Designing a minibinder against a Paracoccus lysozyme inhibitor

The target is a lysozyme inhibitor from Paracoccus.

Target sequence: MMRLACLILACAALAGPGQAQTTLTLPLGGATLAEVTYLCDRGALIEVDYLNAGDNRLALLPIEGEQRIFVNVLAASGARYVSGEYEWWSKGRSATLTNAMDPAASQSCIQTD

Starting binder: SRTRPLGPNEPLKFVFTISELRDLLRDAEEAGNEALVAILRKALEQNPPGKVTFEFKNGSIIEIEVKEDQ

In silico complex, binder last:
């Protein structure tokens, strides 16, 4: 489950001097979340969450055990998302995860749900 | 697969370091996503670390806790 993705300690969970809390109201009606499970050719089952709020399109998926947020970019087909050296490109029920710094580690994935 | 609107009763929560938030901002800038850029810049202007809450018109919430880099 996605709730265990954050490994890093809550050692600073208590609010100290200098902690700020701010609420910003977005001029958007709301957001949708699509939870999609993929089986990738390295044998991993991953859950990818697609968050859409107006034109803000994000994909959330694990990279090396840590949840990472990918930003949608323009694509001629399917939906392409980037996060640093990584690219998640979905089209239909298929998707690829590539790493520009390690092209040999690319994975092909297929939606299972 | 499951698609649902975010409801006001279950806020979506993220935890970022300052560096991770800046990396996301850079990705949004490169993508040309001006709406997301504006959102991320406002989050960074809150002088992290701290908590930034985004509230939508329907009352749903995204919370971002921003922590110092380690």

Every structure and every effect on binding described here comes from computation, not experiment.

Q: Round 1 tries E55→Y in the binder's third strand, where the glutamate's backbone pairs with target L24 and L26. If this were the only difference, would predicted binding remain the same?

A: Yes, about the same, so the starting design remains the current lead. The pose shifts and the tyrosine finds no lasting partner, while binder F14 reaches target Q67 and binder I39 reaches target L24 and T25. These gains may offset contacts lost here and at binder L12 and L36.

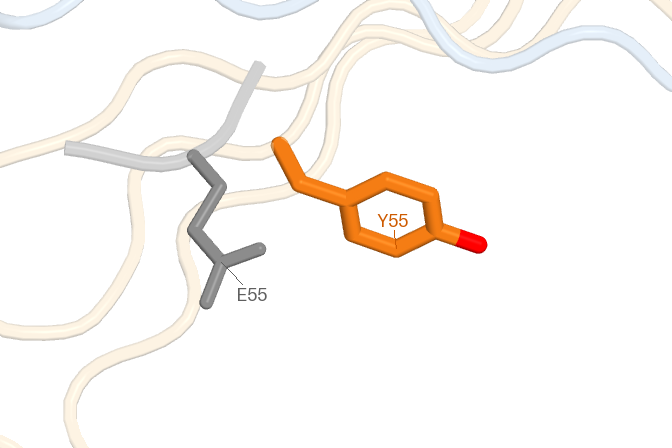
E55→Y with the old binder laid onto the new pose, old side chain gray and new one orange; target residues, blue in close-ups, are too distant to appear. Each close-up shows one of several predicted models, with close polar atoms joined by dashes; some don't hold up in repeat predictions, and the text doesn't count them.

Q: Binder P5, in the first strand, grazes target A31 and T32. What does P5→H predict for target engagement?

A: Probably weaker engagement. Histidine rests against target T32, but binder T53 and K57 stop packing against target T23 and L28. Proline's rigidity may help keep the binder aligned.

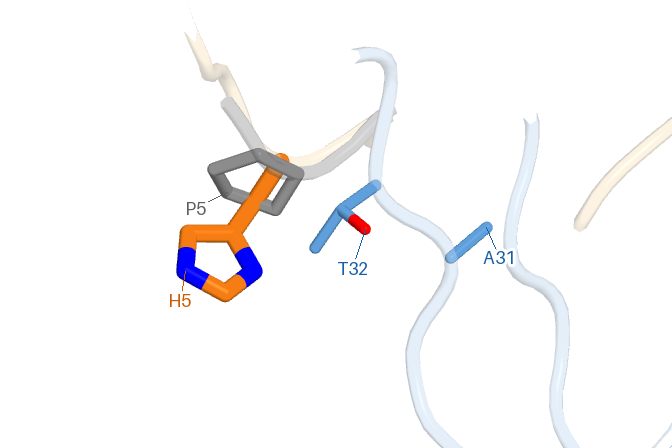
P5→H beside target A31 and T32.

Q: Binder K42, in the second helix, leans on target L24. How does modelled binding shift, if at all, with K42→I?

A: It shifts downward. Isoleucine still meets L24, and binder K57 gains a backbone hydrogen bond to target L26, while binder Q46 stops packing against target T22. This exchange doesn't clearly explain the decline.

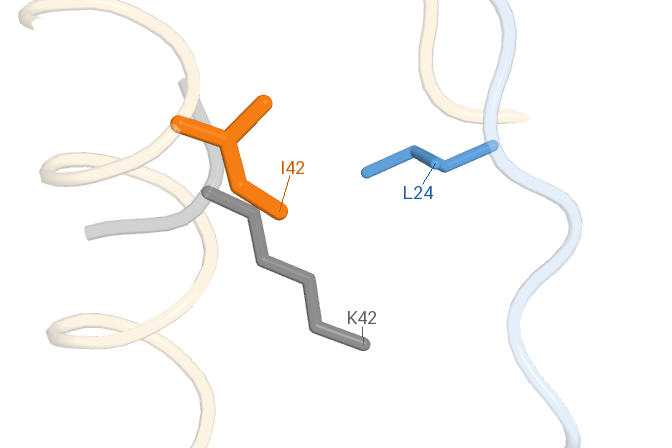
K42→I beside target L24.

Q: Binder I62, in the fourth strand, only brushes target L51. Is I62→F expected to increase affinity?

A: Yes, a large increase is expected, and this becomes the current lead. Phenylalanine settles against target L26, although binder Q46 lets go of target T22. The larger ring probably fills hydrophobic space that isoleucine leaves open.

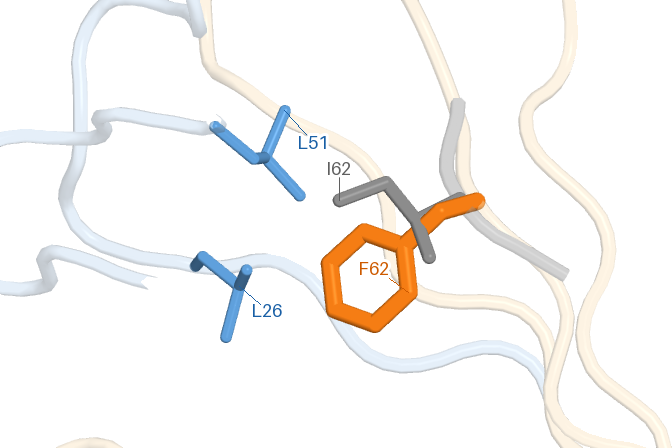
I62→F with target L26 and L51.

Q: Binder loop residue N33 hydrogen-bonds to target N56, and binder F62 lies against target L26. Does N33→D/F62→L weaken the predicted interaction?

A: Yes, greatly. Aspartate touches N56 without the hydrogen bond, leucine has no stable contact, and binder N58 trades its hold on target G29 for packing against G30. Either the lost amide or the lost ring could be responsible.

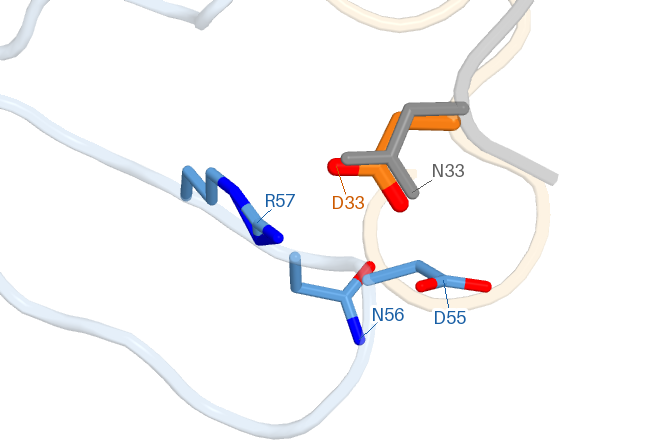
N33→D with target D55, N56 and R57.

Q: Binder P48 sits in a loop with no regular target contact. Binder T53, in the third strand, pairs its backbone with target T22 and L24 and rests on T23. Is P48→G/T53→I likely to make the binder stickier?

A: No, it is predicted to be less sticky. Isoleucine keeps those contacts and adds target Q21, but binder F62 leaves target L26. Glycine may loosen the loop, though neither substitution is tested alone.

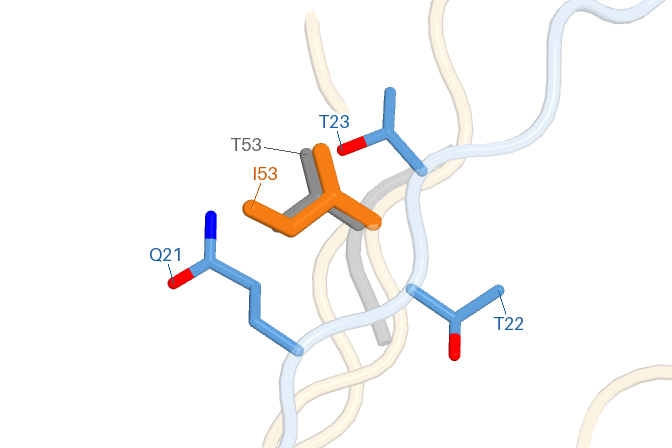
T53→I with target Q21, T22 and T23.

Q: Binder A43, in the second helix, has no lasting contact with the target. If A43→R were the only difference from the current lead, would predicted binding remain the same?

A: No, it would fall sharply. No reliable pose emerges, so there are no contacts to interpret. A long, charged side chain may disrupt the binder's own packing where alanine fits.

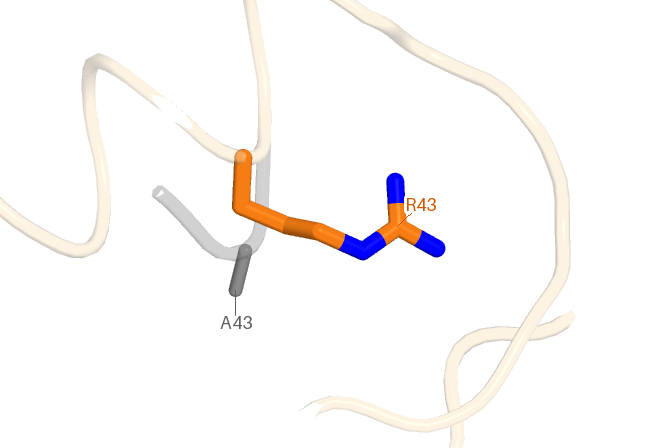
Close-up of A43→R on the binder.

Q: Binder R4, in the first strand, pairs its backbone with target L33 and forms a salt bridge with target E35. Binder E65, in the fourth strand, has no consistent target partner. What is the predicted consequence of R4→S/E65→L?

A: Probably much weaker engagement, and the binder cannot be placed with confidence. Serine cannot form the salt bridge, which is a plausible cause, but the leucine may contribute too.

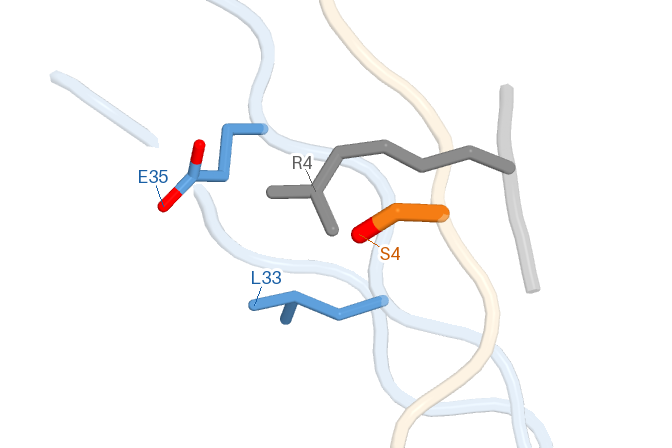
R4→S with target L33 and E35.

Q: Round 9 returns to binder T53, which lies along target T22, T23 and L24. How does computed binding shift, if at all, with T53→R?

A: It shifts far downward. Arginine keeps the local contacts and adds target Q21, but binder N58 loses its backbone bond to target G29, and binder F62 moves from target L26 to L51. The substitution seems to disturb the fit farther along the strand.

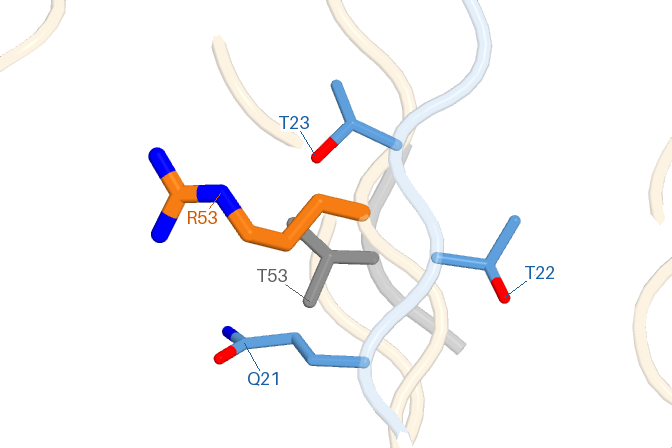
T53→R with target Q21, T22 and T23.

Q: In the binder's third strand, V52 touches target T22 and L24, while F56 nestles among target L26, L28, G30, A31 and A53. Is V52→T/F56→V expected to increase affinity?

A: No, a large decrease is expected. The new valine reaches only target L28, and the threonine just skims target A20 and T22. Binder T53 also loses its backbone bond to target L24. Removing the ring probably leaves a hydrophobic gap, and the more polar residue at 52 may add to the cost.

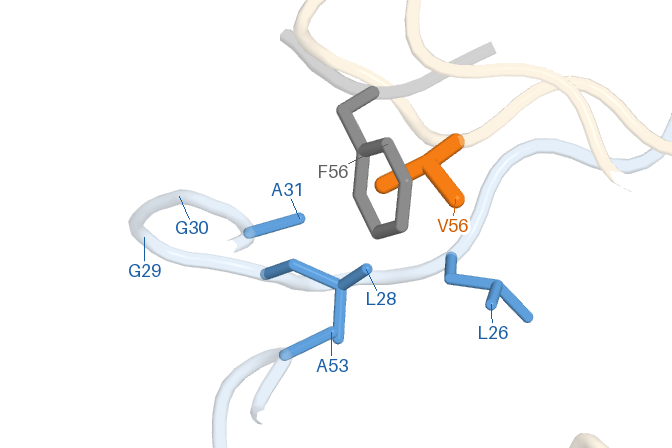
F56→V with target L26, L28, G29, G30, A31 and A53.

Q: Binder P48 has no steady partner, while binder T53 runs alongside target T22 to L24. Does P48→Y/T53→N weaken the modelled interaction?

A: Yes, substantially. Tyrosine stays unengaged and asparagine keeps threonine's contacts. Binder Q46 regains target T22, while binder F62 swaps target L26 for L51. Asparagine may suit the strand less well than threonine, but its effect cannot be separated from the loss of proline.

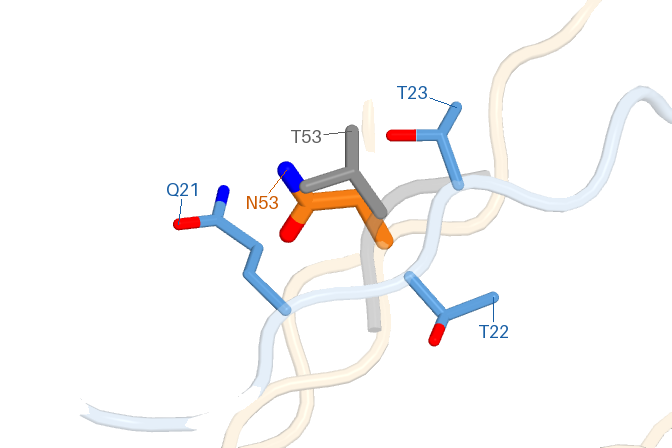
T53→N with target Q21, T22 and T23.

Q: Binder loop residue K57 lies across target P27, L28 and G29 and pairs its backbone with L28, whereas binder E65 is unengaged. Is K57→A/E65→D likely to make the binder stickier?

A: No, it is predicted to be far less sticky. Alanine keeps only the backbone bond, and aspartate finds no partner. Binder F56 also loses target L26, and binder N58 loses target G29. Lysine's long carbon chain may brace this stretch, though aspartate could also unsettle the fourth strand.

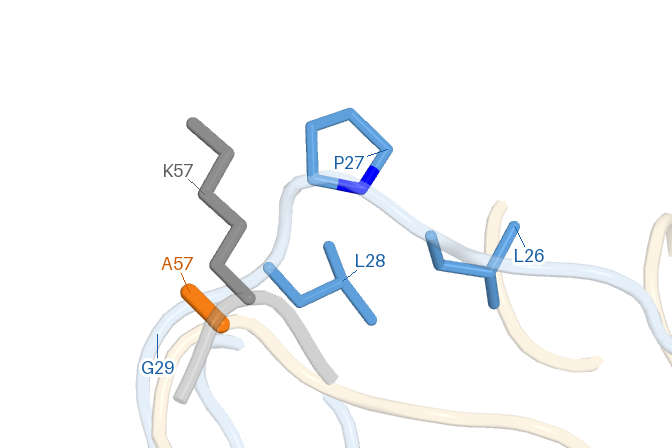
K57→A with target L26, P27, L28 and G29.

Q: Binder A31, in the first helix, lightly touches target V71, N72 and V73. With A31→G as the only difference, would predicted binding remain the same?

A: No, it would decrease. Glycine grazes only N72 and V73. Binder N33 gains a hydrogen bond to the backbone of target N72, while binder F62 loses target L26. The missing methyl group probably costs some packing and helix stability.

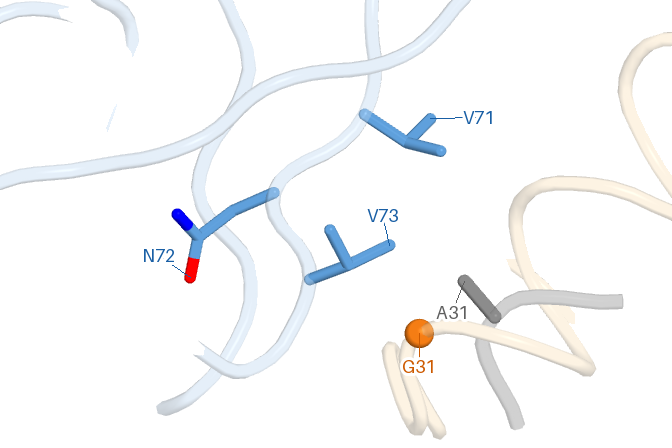
A31→G on the binder, with target V71, N72 and V73.

Q: Binder N33 hydrogen-bonds to target N56, while binder E34, at the start of the second helix, has no stable contact. What does N33→A/E34→S predict for engagement?

A: Probably stronger engagement, and both substitutions join F62 in the current lead. Alanine sits against target N56, and serine's backbone hydrogen-bonds to it. The smaller side chains may let this turn settle closer, though neither earns the credit alone. Binder F14 gains target Q67, and binder D27 gains target V82. The improvement comes even though binder D23 nears the like-charged target E85 and binder F62 leaves target L26, so that particular ring contact appears dispensable.

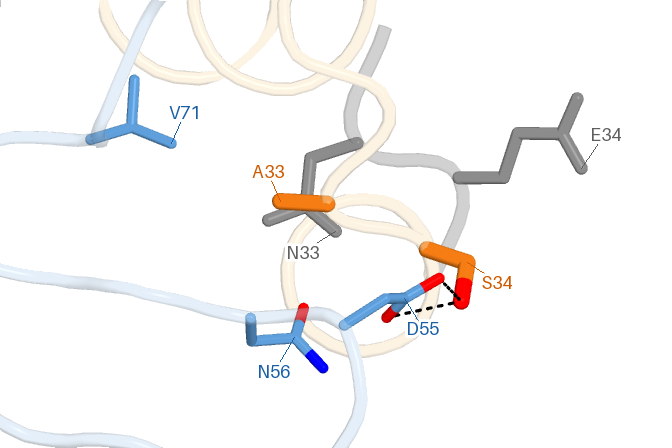
N33→A/E34→S with target D55, N56 and V71.

Q: Binder F14, in the second strand, covers target L60, Q67 and I69, and binder K42 meets target L24. How does predicted binding shift, if at all, with F14→V/K42→R?

A: It shifts steeply downward. Valine keeps L60 and I69 but misses Q67, while arginine keeps L24. Despite some new packing elsewhere, binder A35 loses its backbone bond to target N56, and binder K57 loses target G29. Valine may be too small for this patch, but replacing K42 also fares poorly in round 3, so either could matter.

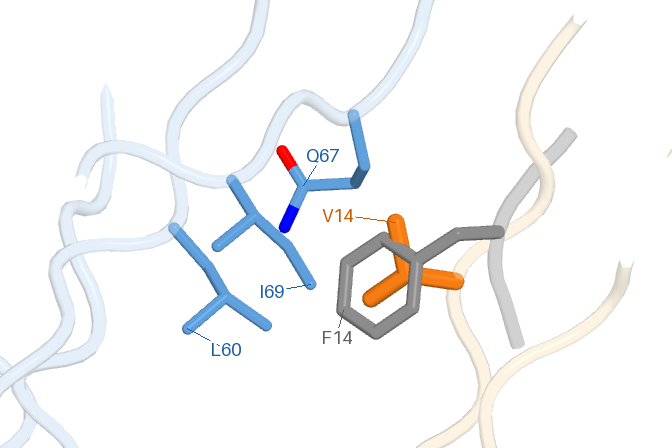
F14→V with target L60, Q67 and I69.

Q: Binder E20, in the first helix, brushes target R68, and binder loop residue G32 brushes target D55. Is E20→Q/G32→R expected to increase affinity?

A: No, a decrease is expected. Glutamine grazes target E66, arginine makes no lasting contact, and binder R2 loses its salt bridge to target E35. Removing a negative charge near R68 or a flexible glycine from the turn might be costly, but the contacts don't settle it.

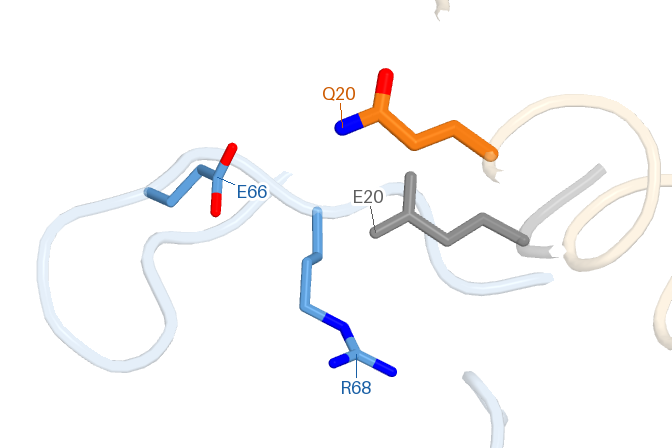
E20→Q with target E66 and R68.

The best design overall comes from round 14. It carries N33→A/E34→S/I62→F and is predicted to bind far better than the start, with a confidently modelled interface.

Final binder: SRTRPLGPNEPLKFVFTISELRDLLRDAEEAGASALVAILRKALEQNPPGKVTFEFKNGSIFEIEVKEDQ

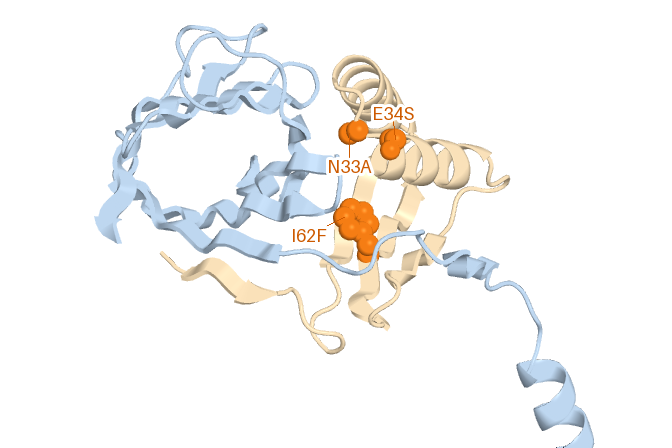
The final complex, with the target pale blue, the binder pale orange and the side chains that differ from the start as orange spheres.

The predictions favor a binder that pairs backbone to backbone with this target. Binder T53, E55, K57 and N58 follow target T22 to G29, while binder R2, R4 and L6 follow target A31 to E35, with the arginines forming salt bridges to E35. Threonine fares best of the residues tried at binder position 53, and the long lysine at 57 adds packing that alanine cannot.

They also favor large aromatic side chains against the target's hydrophobic surface: binder F54 and F56 around target L24, L26 and L28, and binder F14, F16 and F62 around target I69 in the final model. Only F62 has its benefit isolated by a single substitution. Near target N56, the preferred pair is small, with alanine and serine at binder positions 33 and 34.

The predictions argue against shrinking the binder's rings at 14, 56 and 62 or replacing R4, P48 or K57, though that evidence comes from paired substitutions. Single substitutions warn against histidine at 5, glycine at 31, isoleucine at 42 and arginine at 43 or 53. Even a position that hardly meets the target can matter, and a new local contact can come with losses elsewhere.